A lysine on one strand of the target stretches its long, positively charged side chain beside two of the nanobody's binding loops. That target is an ACT domain-containing protein from Candidatus Micrarchaeota. Every structure and binding effect here is computed, and nothing is measured experimentally.

Target sequence: MKELLVLAKDRIGLLADLSYALGQENVNIESISADTMGDKAVIHLVVSDEKKGKEILERRGFIVLSSDAMVVKVIDRPGELAKVARTLSDAKVNIKNVQLVTKERNIALYLFRVDNVKKASSLLKGYM

Starting nanobody: EVQLVESGGGLVQAGGSLRLSCVASGINGSLDSMAWYRQPPGNERDWVATILFGLTNYADSVKGRFTVSRDNAKNTLYLQMNSLEPEDTATYYCWDPGEQIWGQGTLVTVSS

The predicted pose of the binder on its target:
């Protein structure tokens, strides 16, 4: 898979700078979507060269999340994170790490690192 | 207005350690999204490390030797540099990608 998951602080010109960086070294963006929450942006990219794209973005100071990472949006109330964790554990997906990235109104954005991202992503489609 | 001031540079022998500081003045909380760069003599500015919302990432050349941390109470970003090599000789800059502001830089010289 040629997908890159990028976490950044949202700002004017963010997507333009990211696109310019990749284009300067001939990495084509085949698809791009960005989701923002507060001052944070999660950028999903499909690029012509995943390894090169990652290196370019990291040299420009972007955070490219590891291939075992996924972003999960959870309603910010008691028990909602536990429901996500139980869904994964019931399906035998091991959670290596969970980190709160931000909260905005009634939604919390978490970064999960798991041992099976494809399975976790399938199980958690409604949370992404 | 936001200002970034680096300090802690100096002359150190190979194998030694230094701790760089970057003090941010102005609006508090901008330390969530910061980076360190370095410019070796006669060369372009190279990325060293990024800290973003508690996540850190490092250039391959410094992984395992350098550590970024922050102290929000002091509005200070740190770069702990261990096992220094002559190739680490450079002017080190902190960078705020949100404000698009560089610090003035602090010189690190590593002698063999």

Numbering runs sequentially along each chain, without an antibody scheme. The lysine is target K9, touched by binder S33 in CDR1 and F53 in CDR2. We compare each design with the baseline, the best design so far.

## Design 1: position 53

We begin with F53→W in CDR2, where phenylalanine rests against target L7, K9 and K40. The predicted call is strongly favorable, and this becomes the baseline. Tryptophan meets target A8, K40, V101 and T102, so its larger ring probably bridges to a second stretch of strand.

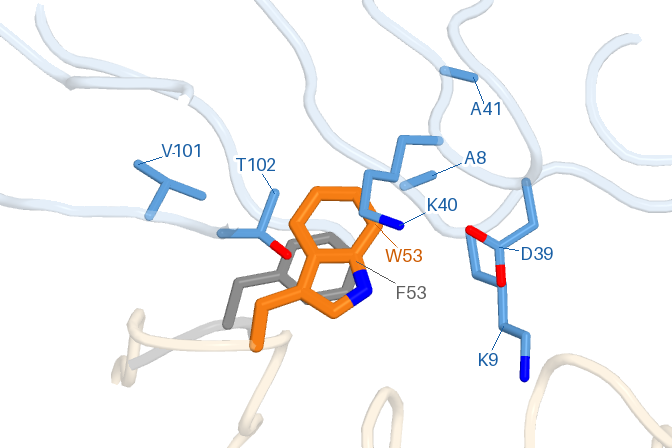
F53→W near target K40, V101 and T102, with the old side chain gray, the new one orange and target residues blue. The close-ups each come from a single predicted structure, whose polar contacts are dashed; some don't hold up in repeat predictions, and the text doesn't count them.

## Design 2: positions 50 and 52

Next is T50→D/L52→A in CDR2. Threonine hydrogen-bonds to target G61's backbone, and leucine lies against target L7, A8 and I63. Predicted binding falls sharply. The pose shifts, aspartate sits near the like charge of target E58, and alanine hardly reaches the surface. Repulsion and lost hydrophobic contact could both contribute.

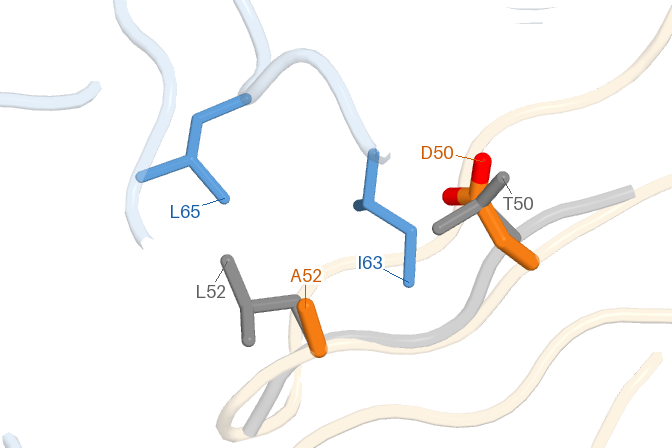
T50→D/L52→A near target I63 and L65, with the old binder laid onto the new pose.

## Design 3: position 55

L55→Y replaces a CDR2 leucine touching target Q99 and V101. Modelled engagement is greatly reduced. Tyrosine instead meets target L65, L111 and R113 and hydrogen-bonds to target S66. Those gains apparently cannot replace leucine's original fit.

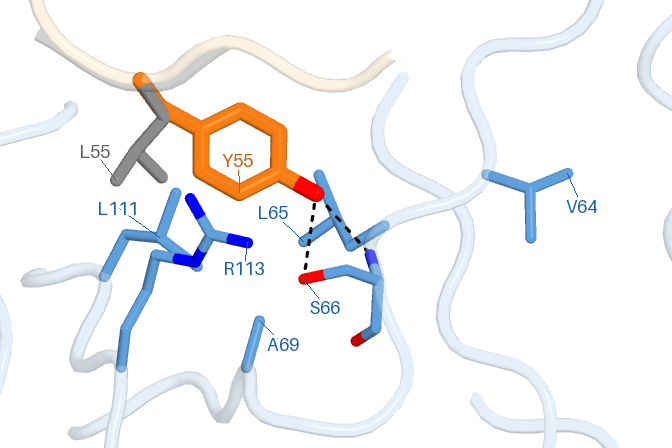
L55→Y near target L65, S66, L111 and R113, with the old binder laid onto the new pose.

## Design 4: positions 53, 54 and 55

W53→S/G54→L/L55→T changes the tryptophan and leucine flanking a glycine whose backbone hydrogen-bonds to target Q99 and V101. The complex shows severely impaired predicted binding, with no reliable pose. Shrinking both hydrophobic neighbors may be responsible, but we cannot separate the swaps.

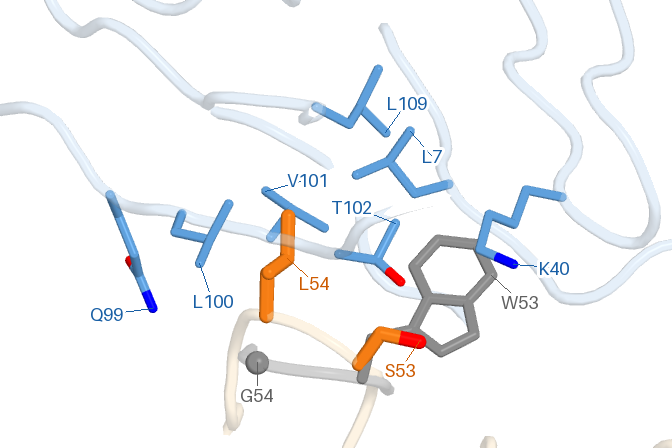
W53→S/G54→L near target K40, Q99 and V101, with the variant laid onto the earlier pose.

## Design 5: positions 50, 52 and 55

With T50→N/L52→F/L55→S, we alter the contacts with target G61, L7 and V101, respectively. Binding is expected to weaken greatly. The nanobody cannot be placed with confidence, leaving no contacts to explain why.

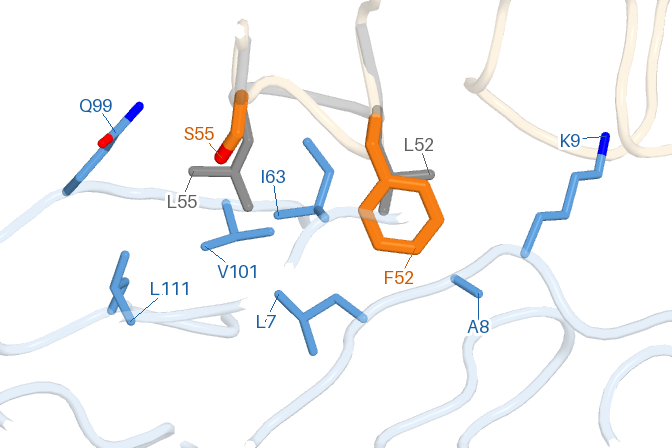
L52→F/L55→S near target L7, I63 and V101, with the variant laid onto the earlier pose.

## Design 6: positions 95 and 97

In CDR3, W95→Q/P97→E replaces a tryptophan grazing target R60 and a proline whose backbone hydrogen-bonds to target R11. The computed verdict is strongly unfavorable, and the pose is uncertain. Glutamate might seem to suit arginine, but these residues may also support the loop's shape.

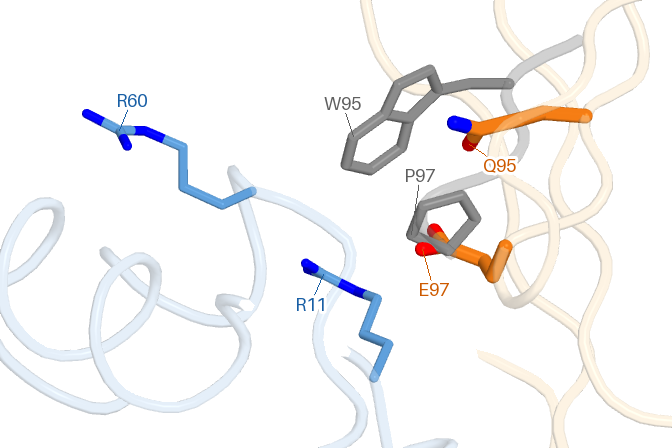
W95→Q/P97→E near target R11 and R60.

## Design 7: positions 54, 57 and 98

Consider G54→N/N57→K/G98→A. Binder G54 makes backbone bonds to target Q99 and V101, N57 hydrogen-bonds to target E58, and G98 brushes target R11. Predicted binding goes up, and all three swaps enter the baseline.

Asparagine keeps glycine's bonds and adds side-chain hydrogen bonds to the backbone of target L100 and V101, plausibly securing the loop against that strand. Lysine forms a salt bridge with target E58 but approaches the positive target K54. Alanine makes little contact. No swap can take sole credit.

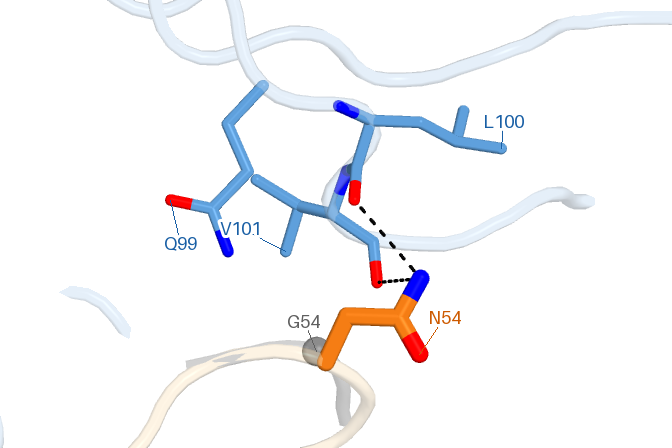
G54→N near target Q99, L100 and V101.

## Design 8: positions 32 and 55

D32→G/L55→F changes a CDR1 aspartate paired with target K9 and the leucine beside target V101. Predicted engagement drops far below the baseline. Phenylalanine adds target L7 and L111, but the salt bridge disappears and binder L52 leaves target I63. Lost charge pairing or crowding could explain it.

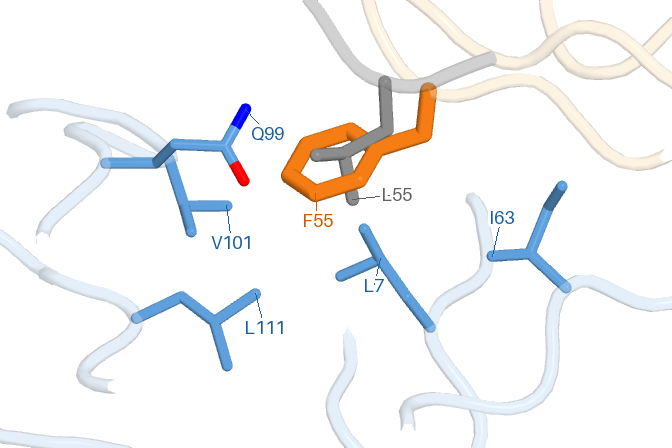
L55→F near target L7, Q99, V101 and L111.

## Design 9: positions 53 and 55

Both residues replaced in W53→E/L55→M touch target V101. The modelled complex binds less well. Glutamate forms a salt bridge with target K40 but approaches the negative target D39, while methionine touches target L7 and V101. Binder N54 loses hydrogen bonds, suggesting a poorer fit along the strand.

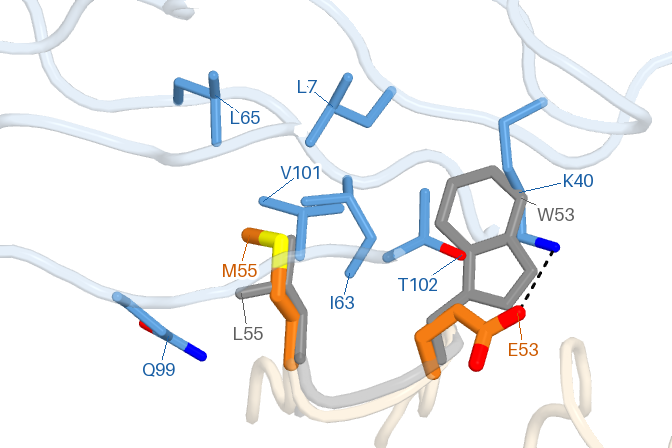
W53→E/L55→M near target L7, K40, V101 and T102.

## Design 10: positions 57 and 97

K57→N/P97→T acts on the lysine paired with target E58 and the proline bonded to target R11. Binding is predicted to strengthen, and we carry both swaps forward.

The restored asparagine hydrogen-bonds to target E58 without repelling target K54. Threonine keeps the backbone bond, while binder A98 and Q100 settle against target K9 and R11, respectively. Relieved repulsion or a more adaptable CDR3 may be helping.

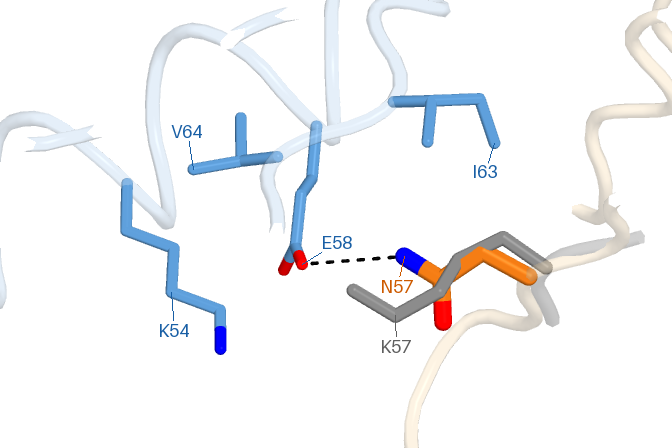
K57→N near target K54, E58 and I63.

## Design 11: position 97

T97→Q changes the side chain at that backbone bond to target R11. The predicted effect is neutral, so threonine stays. Glutamine keeps the bond and adds hydrogen bonds to target R11 and target K9's backbone. These may merely replace bonds to water.

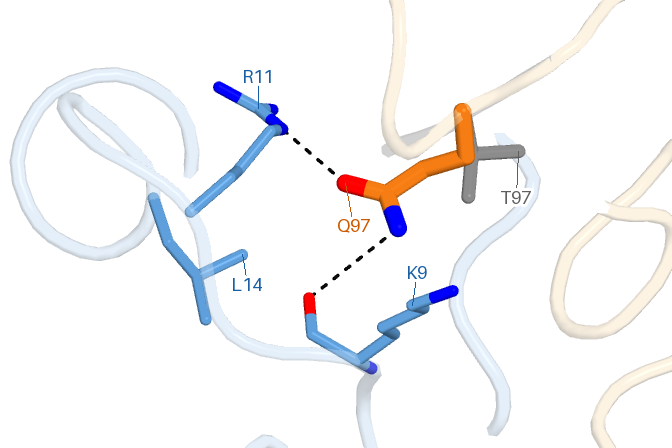
T97→Q near target K9 and R11.

## Design 12: positions 53, 54 and 98

W53→F/N54→T/A98→P alters two CDR2 residues contacting target V101 and an alanine against target K9. Computed binding is far down, with no dependable pose. Phenylalanine already fared worse than tryptophan at 53, though the other swaps may add to the loss.

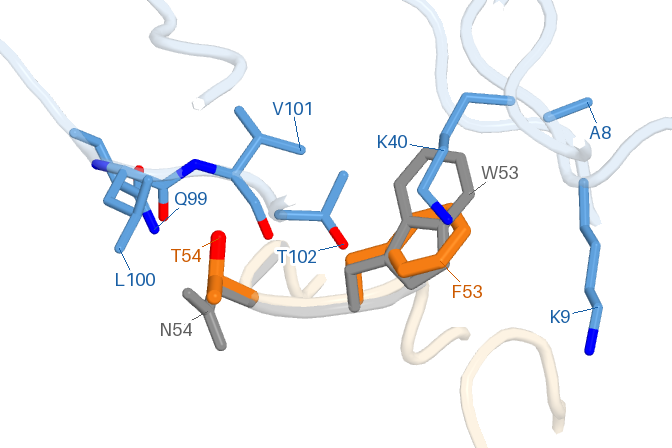
W53→F/N54→T near target K40, L100 and V101, with the variant laid onto the earlier pose.

## Design 13: position 53

W53→M replaces the ring spanning target A8, K9, K40, V101 and T102. Predicted engagement is reduced. Methionine loses target A8 and K9, and binder N54 loses its backbone bond to target V101. A flexible hydrophobic chain seems a poor substitute for the broad ring.

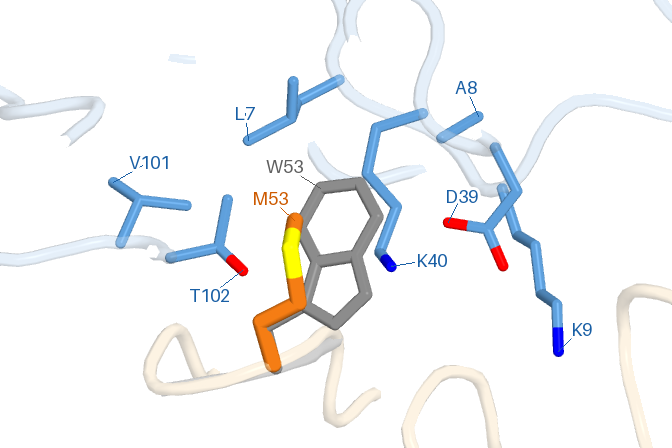
W53→M near target A8, K9, K40 and V101.

## Design 14: position 56

T56→W changes a CDR2 threonine that only skims target I63. The complex shows essentially unchanged predicted binding, and we keep threonine. Tryptophan makes equally little contact, so its bulk probably points away from the interface.

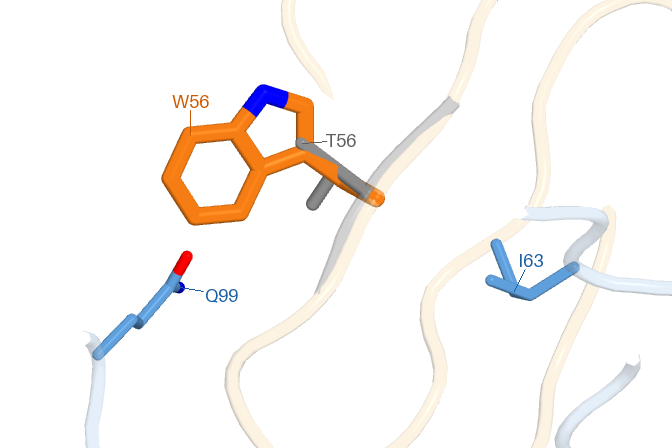
T56→W near target I63 and Q99.

## Design 15: positions 57 and 98

In N57→S/A98→L, the outgoing asparagine bonds to target E58 and the alanine touches target K9. Binding is expected to weaken markedly, and no trustworthy pose emerges. Serine may be too short or leucine too bulky, but we cannot tell.

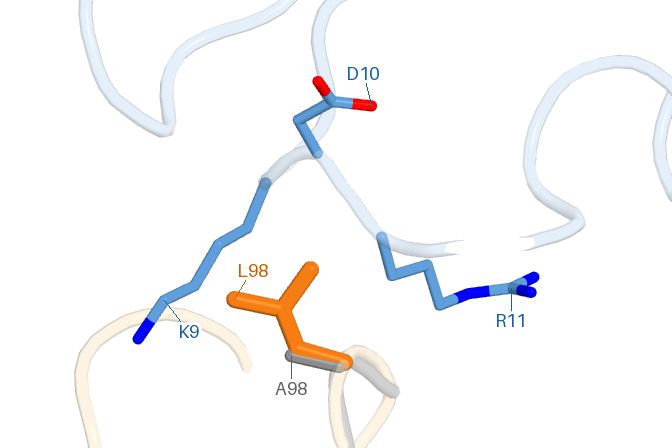
A98→L near target K9, D10 and R11, with the variant laid onto the earlier pose.

## Design 16: positions 57 and 100

N57→Y/Q100→Y replaces residues contacting target E58 and R11, respectively. The prediction is strongly unfavorable. Binder Y100 hydrogen-bonds to target R11 and D17, but binder Y57 lies on target I63 with no bond to target E58. That loss, with others at binder T50 and A98, may outweigh the gains.

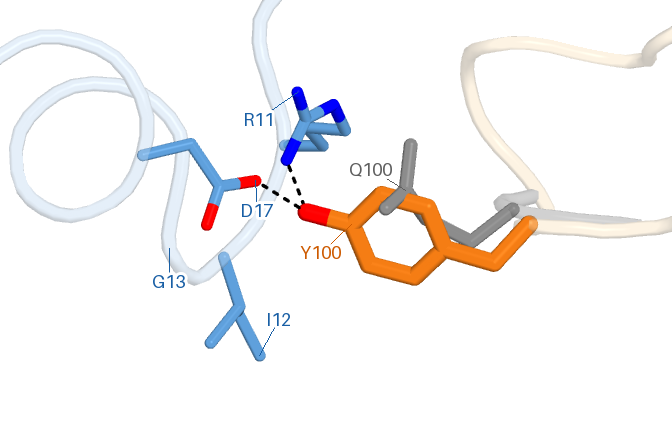
Q100→Y near target R11 and D17.

## Design 17: position 55

L55→N puts an amide where leucine rests on target V101. Predicted binding drops steeply. Asparagine makes only glancing contacts, and binder N54 loses its backbone bonds to target Q99 and V101. Since tyrosine also fared badly, both leucine's shape and its hydrophobicity probably matter.

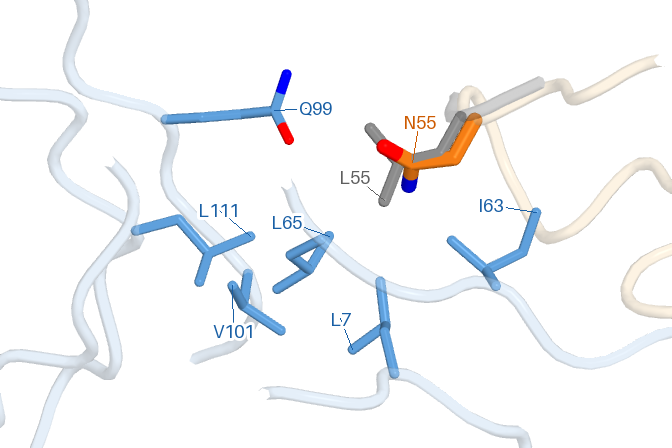
L55→N near target L7, Q99 and V101.

## Design 18: positions 55, 97 and 100

L55→V/T97→V/Q100→F changes the leucine on target V101 and two residues contacting target R11. Modelled engagement is much reduced, and the placement is unreliable. This fits the sensitivity of position 55 without isolating it.

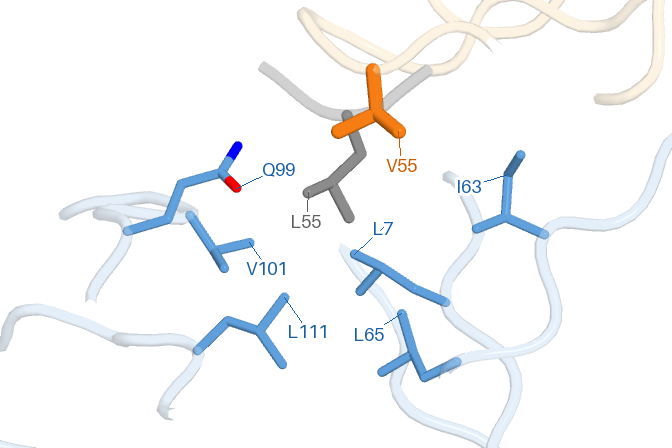
L55→V near target L7, V101 and L111.

## What the target wants

The best overall is design 10, carrying F53→W/G54→N/P97→T/G98→A. It is predicted to bind far better than the start, with a confidently modelled interface.

Final nanobody: EVQLVESGGGLVQAGGSLRLSCVASGINGSLDSMAWYRQPPGNERDWVATILWNLTNYADSVKGRFTVSRDNAKNTLYLQMNSLEPEDTATYYCWDTAEQIWGQGTLVTVSS

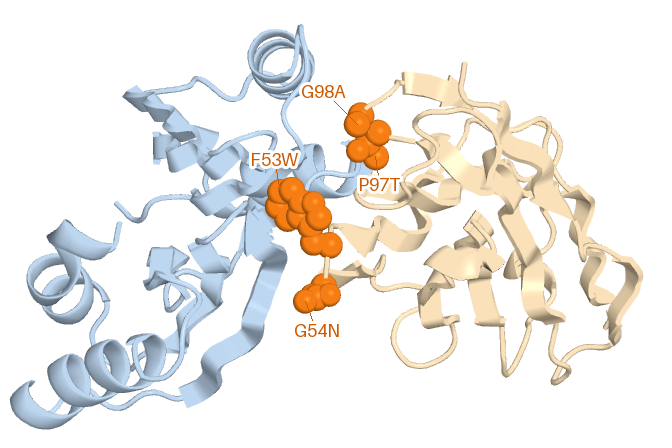
The final complex, with the target pale blue, the binder pale orange and side chains that differ from the start as orange spheres.

The predictions favor an interface centered on CDR2: tryptophan at binder position 53 spanning target A8, K9, K40, V101 and T102, and leucine at 55 against target V101. Between them they favor asparagine bonding to the target's strand backbone, although that swap is never tested alone.

Around this core, the favored design keeps binder L52 on the hydrophobic patch at target L7 and I63, T50 and framework Y37 bonded to target G61's backbone, N57 bonded to target E58, and D32 paired with target K9. In CDR3, threonine or glutamine serves at 97 beside target R11, with a small alanine at 98. Position 56 tolerates bulk without benefit.

The predictions argue against shrinking binder W53, replacing binder L55 with an aromatic or polar residue, or loosening CDR2's backbone bonds. Combined swaps also suggest avoiding like charges near target D39, E58 and K54. Extra hydrogen bonds elsewhere are not predicted to make up for a disturbed core.